# Mutational analysis of an antibody Fv designed against a Pseudomonas regulator

The starting design is an antibody Fv modelled against a helix-turn-helix transcriptional regulator from Pseudomonas. Its heavy chain (HC) lies along the target's first helix, and its light chain (LC) meets the loop and helices that follow. Structures and judgments of stronger, weaker or unchanged binding all come from computation, not measurement.

Target sequence: MPTIAVRLKIERKRLELTQAEMAERCGISREIWCRYEQGKGLPGSEVLQAFLKAGGNVHFVLSGESPAEETLLIERFRACPKVLQDAILRALKTEH

Starting design: VH: QVQLVQSGAEVKKPGASVKVSCETSGYDFGFYELSWVRQAPGHGLEWMGWIIAYYGLKNYAQKLQGRVTMTTDTSTSTAYMELRSLRSDDTAVYYCARENEATTTADYWGQGTLVTVSS VL: DIQMTQSPSSVSASVGDRVTITCRASQGDDYELAWFQHKPGKAPKLLIYAASKLQSGVPSRFSGSGSGTDFTLTISSLQPEDFATYYCQQDDDSSLTFGQGTRLEIK

Backbone model:
Amino acid sequence: MPTIAVRLKIERKRLELTQAEMAERCGISREIWCRYEQGKGLPGSEVLQAFLKAGGNVHFVLSGESPAEETLLIERFRACPKVLQDAILRALKTEH
Amino acid sequence: QVQLVQSGAEVKKPGASVKVSCETSGYDFGFYELSWVRQAPGHGLEWMGWIIAYYGLKNYAQKLQGRVTMTTDTSTSTAYMELRSLRSDDTAVYYCARENEATTTADYWGQGTLVTVSS
Amino acid sequence: DIQMTQSPSSVSASVGDRVTITCRASQGDDYELAWFQHKPGKAPKLLIYAASKLQSGVPSRFSGSGSGTDFTLTISSLQPEDFATYYCQQDDDSSLTFGQGTRLEIK
Repeated sequence: MPTIAVRLKIERKRLELTQAEMAERCGISREIWCRYEQGKGLPGSEVLQAFLKAGGNVHFVLSGESPAEETLLIERFRACPKVLQDAILRALKTEH
Repeated sequence: QVQLVQSGAEVKKPGASVKVSCETSGYDFGFYELSWVRQAPGHGLEWMGWIIAYYGLKNYAQKLQGRVTMTTDTSTSTAYMELRSLRSDDTAVYYCARENEATTTADYWGQGTLVTVSS
Repeated sequence: DIQMTQSPSSVSASVGDRVTITCRASQGDDYELAWFQHKPGKAPKLLIYAASKLQSGVPSRFSGSGSGTDFTLTISSLQPEDFATYYCQQDDDSSLTFGQGTRLEIK
């Protein structure tokens, strides 16, 4: 299983952001972000919150438990119009 | 230990295609950037593109857009580079290389594959 | 696209000499500059990463310096096994760019 650092990097690449662009969105220097991707430190809660707002999958980064298909599904869901999002959520409802 | 083992030398005619393989071991294949780099005789190293299999992410050198396809087979931990419409100036040694997170640089290299394009 | 220009294109030197190779990038990238050694019939070998950090297993006679757009590889006392071609390389997160190479030959 890859490290948090490796998962941070591939999530950034999925988002099509450079280290500089991601660092800017997280309110830190490119140097600091680069160190996180090298495993030379862990991002704090404020950085992870910004990463999440940029579209990063924090659950995958922290746990390693998020298949690529789930990440893609969430990204496509967020890109849908509200009415379609509501329809998708209704379709995914389970019975009790 | 990380190892990258490439397929053997090939001789092709102009207009043909070549597909070079890079069989990997010793790491979680799909999570690391793998690049293809070539060197033509008398020339320097030329980056061709990279692939990250986990998300199907790729980026090709602009010079090679439309002629190169990079693919993976996760079940065999193998990467492939296909170059189409071969020309004599595609004669080169082709390398696969994997990035090391600690250096943010490709420091694991395959042994190289000589592709010769001649009529 | 980043362009990498190495200087000189070739160097003739003797064992024991101090050799300096320079690399200039068209745009700065302080953390992703690397130096590689390449010998015929072998894969490129990483020497220096992050402009100045020595790769594990590389002799201490190799050192890197520089920042911004100007970078230097120095071999403090040349050994017989150091005759090779040297490349700088920069990663701009989209693509990789190699310098054109500097060939180090026996005088």

Numbering is sequential along each chain and follows no antibody scheme. Binder residues carry HC or LC; the others belong to the target. HC F31, HC Y54 and HC Y55 gather around the hydrophobic I10, while HC E99 and HC E33 form salt bridges with K9 and K13, respectively. Acidic LC residues face target R12 and R30. Each round mutates the running best and is compared with it.

## 1. HC Y32I + HC E99R + HC E101N + LC Y31H

Initially, HC Y32 and HC E101 rest against V6, HC E99 pairs with K9, and LC Y31 hydrogen-bonds to target E31. Predicted affinity decreases, so the starting design stays.

HC R99 places a positive charge beside K9 and K13, making repulsion a likely contributor. HC I32 also loses V6, although HC N101 keeps it, and LC H31 shifts to target R30.

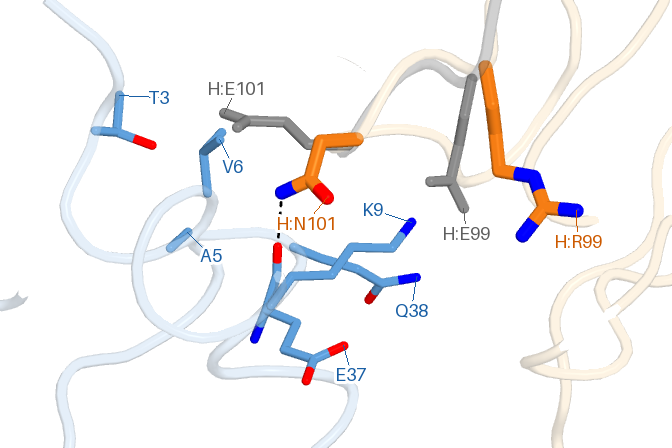
HC E101N + HC E99R near V6, K9 and Q38, with old side chains gray, new ones orange and target residues blue. In every panel, a dashed line is a polar contact in that particular model; the text counts only contacts that most of the models share.

## 2. HC F31Y + HC E101V + HC T104Q + LC S94L

HC F31 touches P2, I10 and F60, HC E101 touches V6, and HC T104 meets Q38; LC S94 has no lasting partner. The combination is predicted to boost binding and becomes the running best.

HC Q104 hydrogen-bonds to K9, Q19 and the E37 backbone, HC V101 lies against Q38, and LC L94 reaches T18. HC Y31 keeps P2 and I10 but leaves F60. The long amide and added nonpolar surface plausibly help, though no mutation can be credited individually.

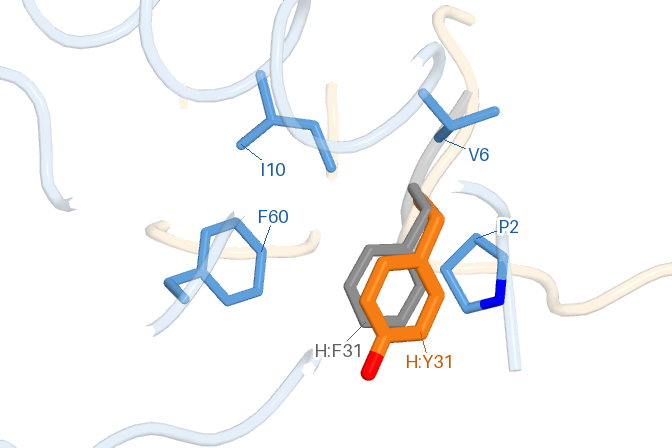
HC F31Y beside P2, V6, I10 and F60.

## 3. HC Y32N + HC Y54D

HC Y32 covers V6, and HC Y54 covers I10 and F60. The variant ranks lower and is set aside.

Neither new residue holds a steady contact, and neighboring HC Y55 loses its hydrogen bond to E11. Short polar side chains probably cannot shield this hydrophobic patch as the rings do.

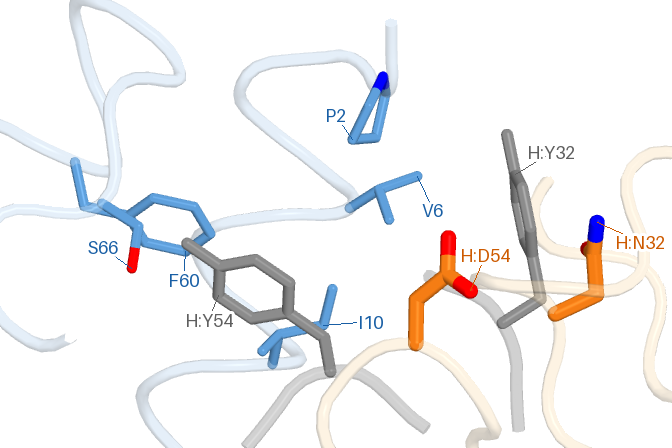
HC Y54D + HC Y32N with V6, I10 and F60.

## 4. HC Y55G + HC L57F + HC E99L + LC L94F

HC Y55 contacts I10, E11 and R14, while HC L57 lies along K13 and R14. HC E99 pairs with K9, and LC L94 touches T18. Predicted binding is much weaker, and the mutations are dropped.

The variant cannot be placed reliably on the target, so its contacts are unknown. Removing both a ring and a charge partner from the first helix is a plausible cause.

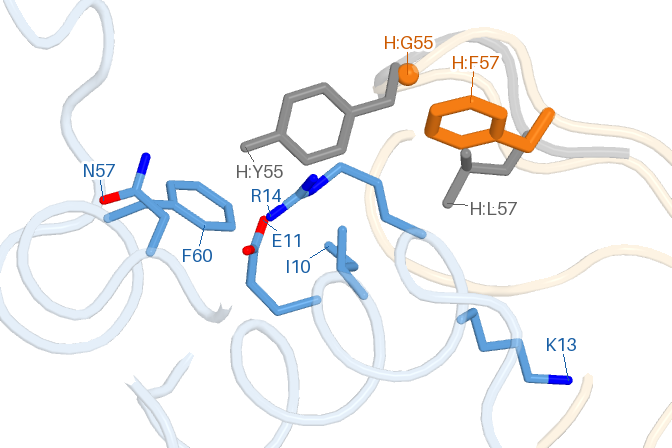
HC Y55G + HC L57F superimposed on the earlier design's pose, near I10, E11, K13 and R14.

## 5. LC E32N

LC E32 forms a salt bridge with target R30. With asparagine in its place, predicted affinity is essentially unchanged, and the running best keeps glutamate.

LC N32 has no stable partner, and HC Q104 loses its hydrogen bonds to K9 and E37. The contacts do not explain why these losses cost so little.

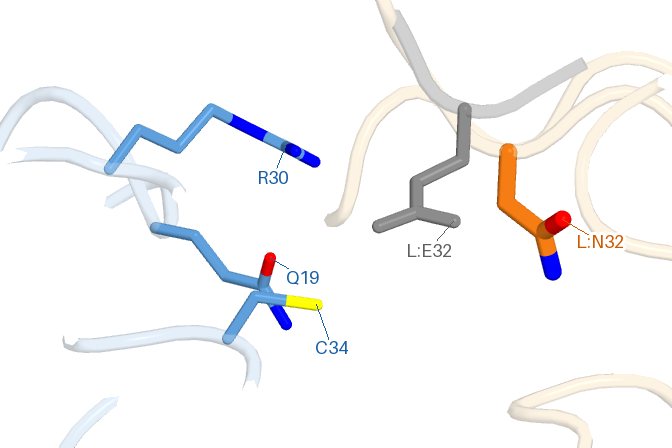
LC E32N with target Q19, R30 and C34.

## 6. HC Y32I + HC I52D + HC Q104T + LC D93Q

HC Y32 touches V6, HC I52 grazes I10 and K13, and HC Q104 bonds to K9, Q19 and E37. LC D93 contacts target K13, T18, Q19 and R30. These mutations are predicted to destabilize the complex greatly and are not kept.

HC I32 and HC D52 are disengaged, HC T104 touches only Q38, and LC Q93 meets R12 and Q19 without a salt bridge. Losses of packing and hydrogen bonding probably accumulate.

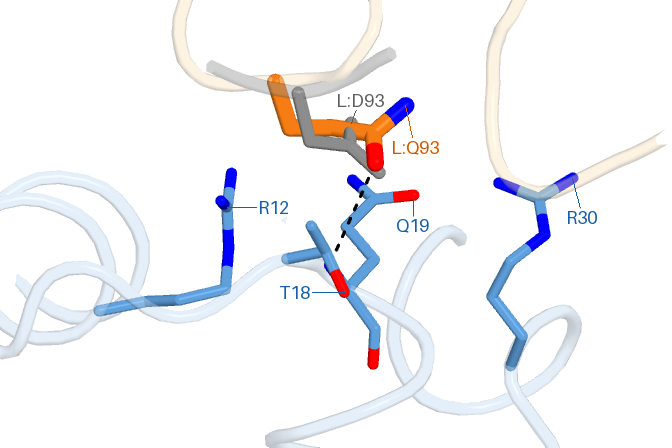
LC D93Q among target R12, T18, Q19 and R30.

## 7. LC D93H

LC D93, in CDR-L3, pairs with target R30, touches T18 and hydrogen-bonds to K13 and the Q19 backbone. Predicted affinity increases, and histidine is carried forward.

LC H93 bonds to Q19 and, through its backbone, to R12. Nearby, LC D30 gains contact with A20 and LC D92 with T18. Better seating of the light chain loops may outweigh the lost salt bridge.

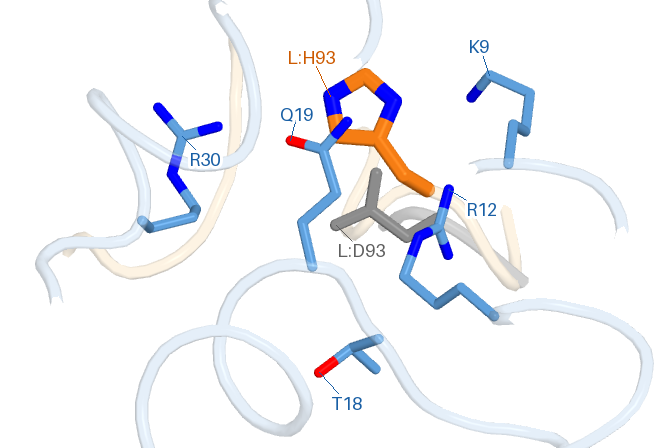
LC D93H among target R12, T18, Q19 and R30.

## 8. HC W50Q + LC D92K

HC W50 lies against K13, while LC D92 touches T18 and shares a backbone hydrogen bond with Q19. The pair ranks far lower, leaving the running best unchanged.

HC Q50 only brushes K13, LC K92 disengages, and LC H93 loses its bond to R12. The cost could come from uncovering the aliphatic stem of K13, from unsettling CDR-L3, or from both.

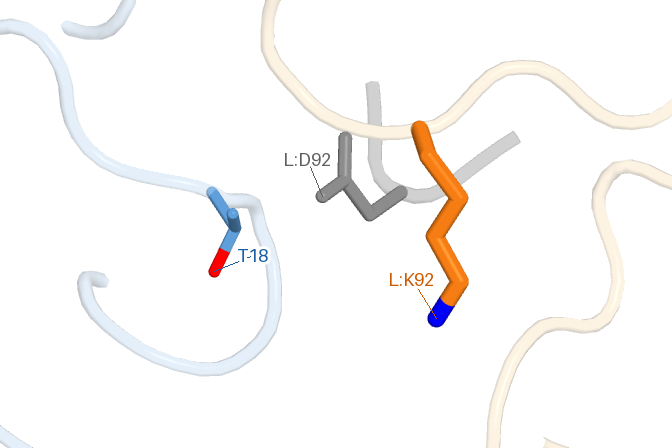
LC D92K beside T18.

## 9. LC L94N

LC L94 nestles against the target loop at E16, L17 and T18. The mutation is predicted to diminish binding, so leucine stays.

LC N94 makes only glancing contact with K13 and T18. Because the side chains are similar in size, this single change suggests that the site favors nonpolar surface.

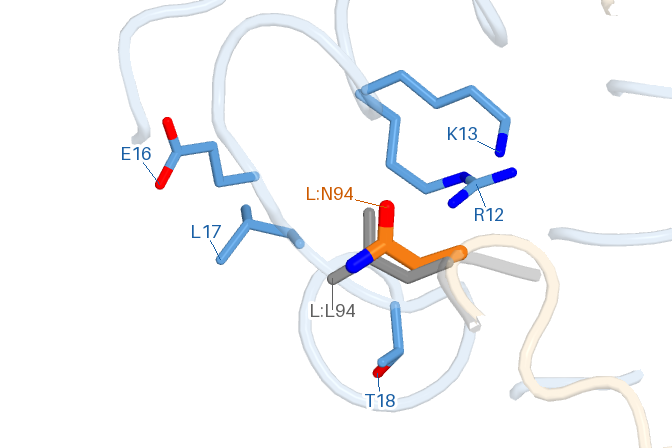
LC L94N with K13, E16, L17 and T18.

## 10. HC Y31G + HC Y54L + HC T103S + LC D92N

HC Y31 covers P2 and I10, HC Y54 covers I10 and F60, HC T103 skims Q38, and LC D92 engages T18 and Q19. Predicted affinity decreases sharply, and the variant is discarded.

HC L54 preserves its position's contacts, but HC G31 hardly reaches the target and HC S103 has no steady partner. LC N92 keeps T18 without the Q19 backbone bond. That loss and the missing ring at HC 31 are likely contributors.

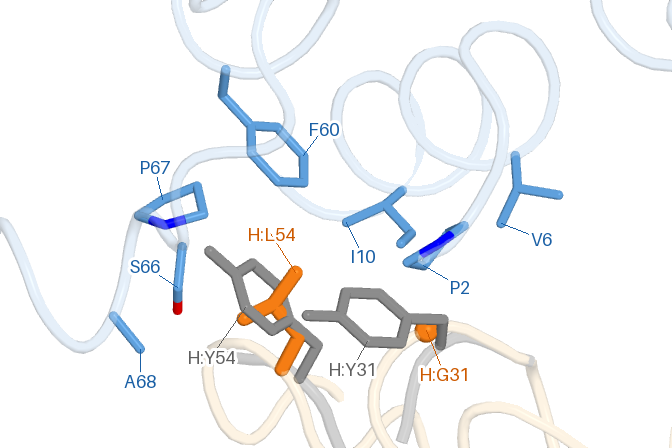
HC Y54L + HC Y31G around P2, V6, I10 and F60.

## 11. HC Y31W

HC Y31, in CDR-H1, sits against P2 and I10. Tryptophan ranks about level with tyrosine, which is retained.

The larger ring additionally reaches V6 and F60. The site seems to accept different aromatics, and broader contact need not improve predicted binding.

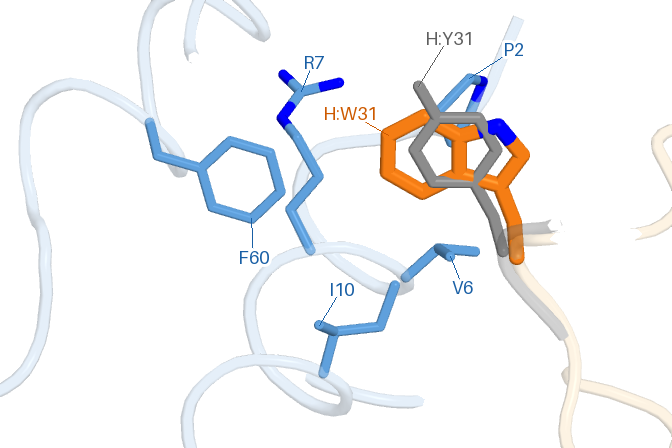
HC Y31W against P2, V6, I10 and F60.

## 12. LC D30R + LC H93G

LC D30 touches A20, and LC H93 hydrogen-bonds to R12 and Q19. Predicted binding is stronger, making this variant the running best.

LC R30 keeps A20 and adds a salt bridge with E24, while the LC G93 backbone bonds to R12 and K13. LC Y31, LC E32 and LC L94 gain contacts with target R30, C34 and K13, respectively, although HC Q104 loses its bond to Q19. Charge pairing and a closer loop fit may both help; their effects are not separated.

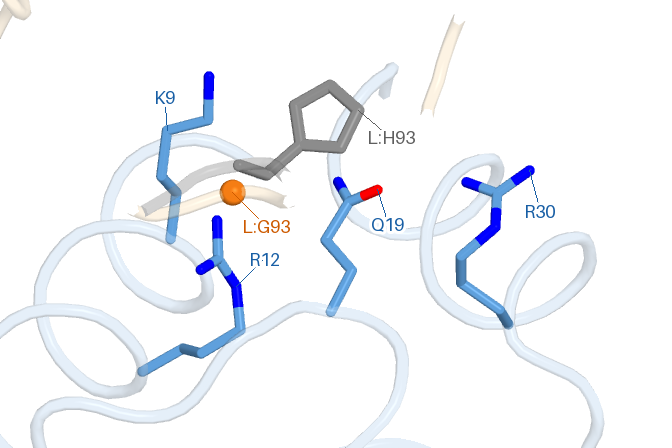
LC H93G with target K9, R12, Q19 and R30.

## 13. HC D28Y + HC V101A

HC D28 lightly brushes M1 and P2, and HC V101 leans on Q38. Together the mutations are predicted to destabilize the complex, and neither is adopted.

HC Y28 settles against M1 and P2, but HC A101 makes only marginal contacts and HC A102 loses its backbone bond to Q38. Loosening CDR-H3 may cost more than contact at the target's terminus returns.

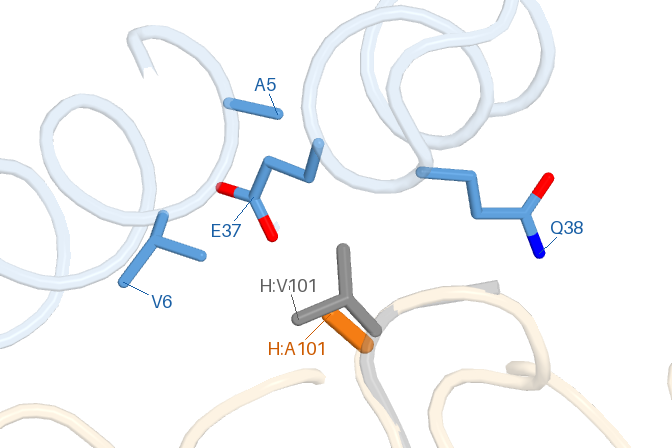
HC V101A near V6, E37 and Q38.

## 14. HC Y32D + LC E32D

HC Y32 rests on V6, while LC E32 touches C34 and pairs with target R30. Predicted affinity decreases, and the running best stands.

HC D32 loses V6, and the shorter LC D32 scarcely reaches target R30. Since the salt bridge is dispensable in round 5, the lost tyrosine is the likelier cause, though the light chain has changed since then.

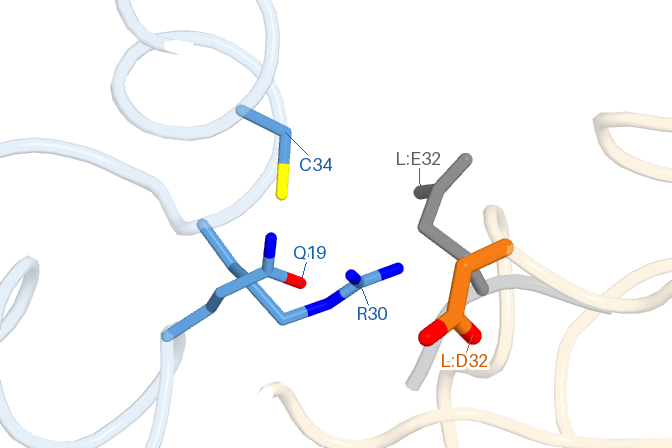
LC E32D facing target Q19, R30 and C34.

## 15. HC Y32S + LC D29Y + LC R30N + LC G93N

HC Y32 touches V6, LC D29 grazes target R30, LC R30 engages A20 and E24, and LC G93 bonds to R12 and K13. The variant ranks far lower and is not retained.

Of the new residues, only LC N93 holds the target, contacting R12, T18 and Q19 but not K13. Losing the V6 packing and E24 salt bridge probably adds to the cost.

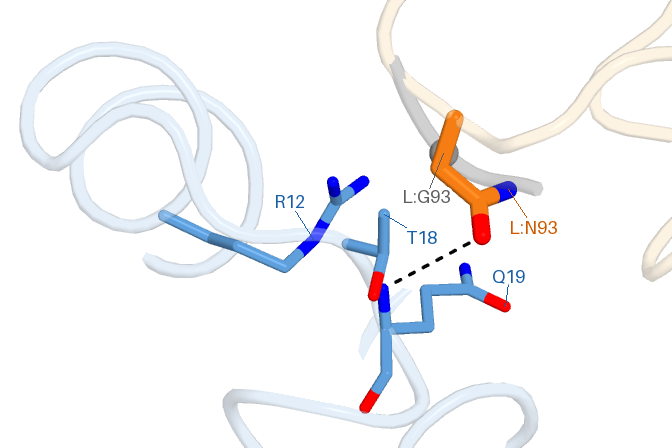
LC G93N beside R12, T18 and Q19.

## 16. HC L57I + LC G93Y

HC L57 spans I10, K13 and R14, and the LC G93 backbone bonds to R12 and K13. The mutations are predicted to diminish binding substantially, so both are dropped.

HC I57 loses I10, and LC Y93 touches Q19 but gives up the K13 bond. The neighboring contacts gained in round 12 with target R30, C34 and K13 disappear, suggesting that the bulky ring displaces the light chain.

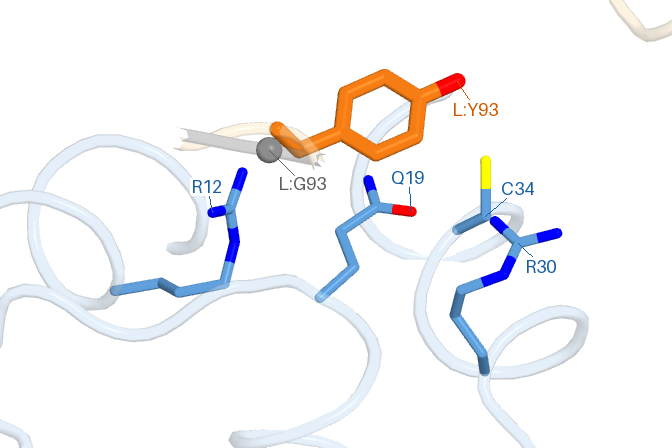
LC G93Y among target R12, Q19, R30 and C34.

## 17. HC I52L + HC Y54F + LC D92V + LC G93L

HC I52 skims I10 and K13, and HC Y54 covers I10 and F60. LC D92 and LC G93 use their backbones to bond with Q19, R12 and K13. Predicted binding is far weaker, and the running best is kept.

No dependable arrangement of the complex emerges, so contacts cannot explain the result. The HC changes are chemically conservative, which tentatively points to CDR-L3.

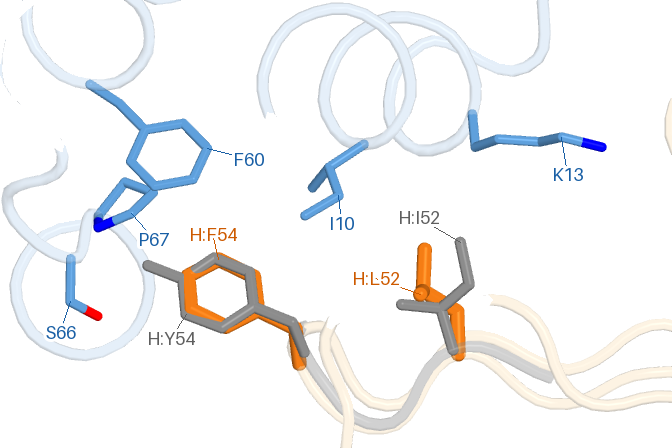
HC Y54F + HC I52L with I10, K13 and F60.

## 18. HC A102S + LC R30M + LC G93W + LC L94W

HC A102 bonds to Q38, LC R30 pairs with E24, LC G93 bonds to R12 and K13, and LC L94 fits against K13 and E16 through T18. Predicted affinity decreases markedly, and the set is discarded.

HC S102 preserves its backbone bond, but LC M30 disengages. LC W93 trades K13 for target Q19 and R30, LC W94 loses L17 and T18, and LC D92 loses its Q19 bond. Adjacent tryptophans probably crowd the loop.

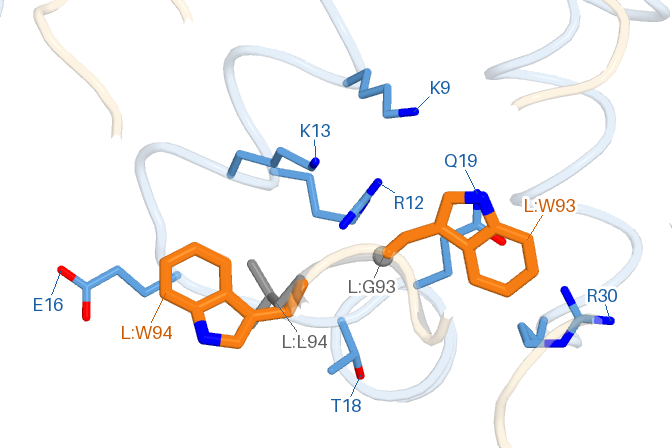
LC G93W + LC L94W near target R12, K13, E16, T18, Q19 and R30.

## The resulting design

The overall best is the round 12 design, which ranks far higher than the start and has a confidently predicted interface. It carries HC F31Y + HC E101V + HC T104Q + LC D30R + LC D93G + LC S94L.

Final design: VH: QVQLVQSGAEVKKPGASVKVSCETSGYDFGYYELSWVRQAPGHGLEWMGWIIAYYGLKNYAQKLQGRVTMTTDTSTSTAYMELRSLRSDDTAVYYCARENVATQTADYWGQGTLVTVSS VL: DIQMTQSPSSVSASVGDRVTITCRASQGDRYELAWFQHKPGKAPKLLIYAASKLQSGVPSRFSGSGSGTDFTLTISSLQPEDFATYYCQQDDGLSLTFGQGTRLEIK

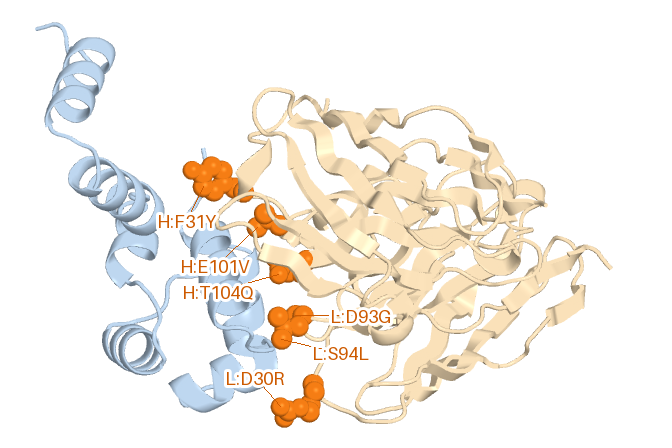
The final complex, with the target pale blue, the binder pale orange and side chains differing from the start as orange spheres.

## What the target asks of a binder

Along the first helix and neighboring P2 and F60, the predictions favor aromatic cover from HC 31, HC 32, HC 54 and HC 55, with tyrosine and tryptophan comparable at HC 31. They favor acids at HC 99 and HC 33 opposite K9 and K13, with HC W50 and HC L57 lying along K13. Near E37 and Q38, the preferred combination is valine at HC 101 and a hydrogen-bonding glutamine at HC 104.

In the light chain, the predictions favor close backbone contact with R12, K13 and Q19, supplied by LC D92 and LC G93, alongside leucine at LC 94 and arginine at LC 30 facing E24. The salt bridges from LC 32 and LC 93 to target R30 each appear dispensable.

Most of these preferences are inferred from combined mutations. Within that limit, the predictions disfavor positive charge beside K9, small or polar replacements for the heavy chain aromatics, asparagine at LC 94, and bulky replacements for the glycine in CDR-L3.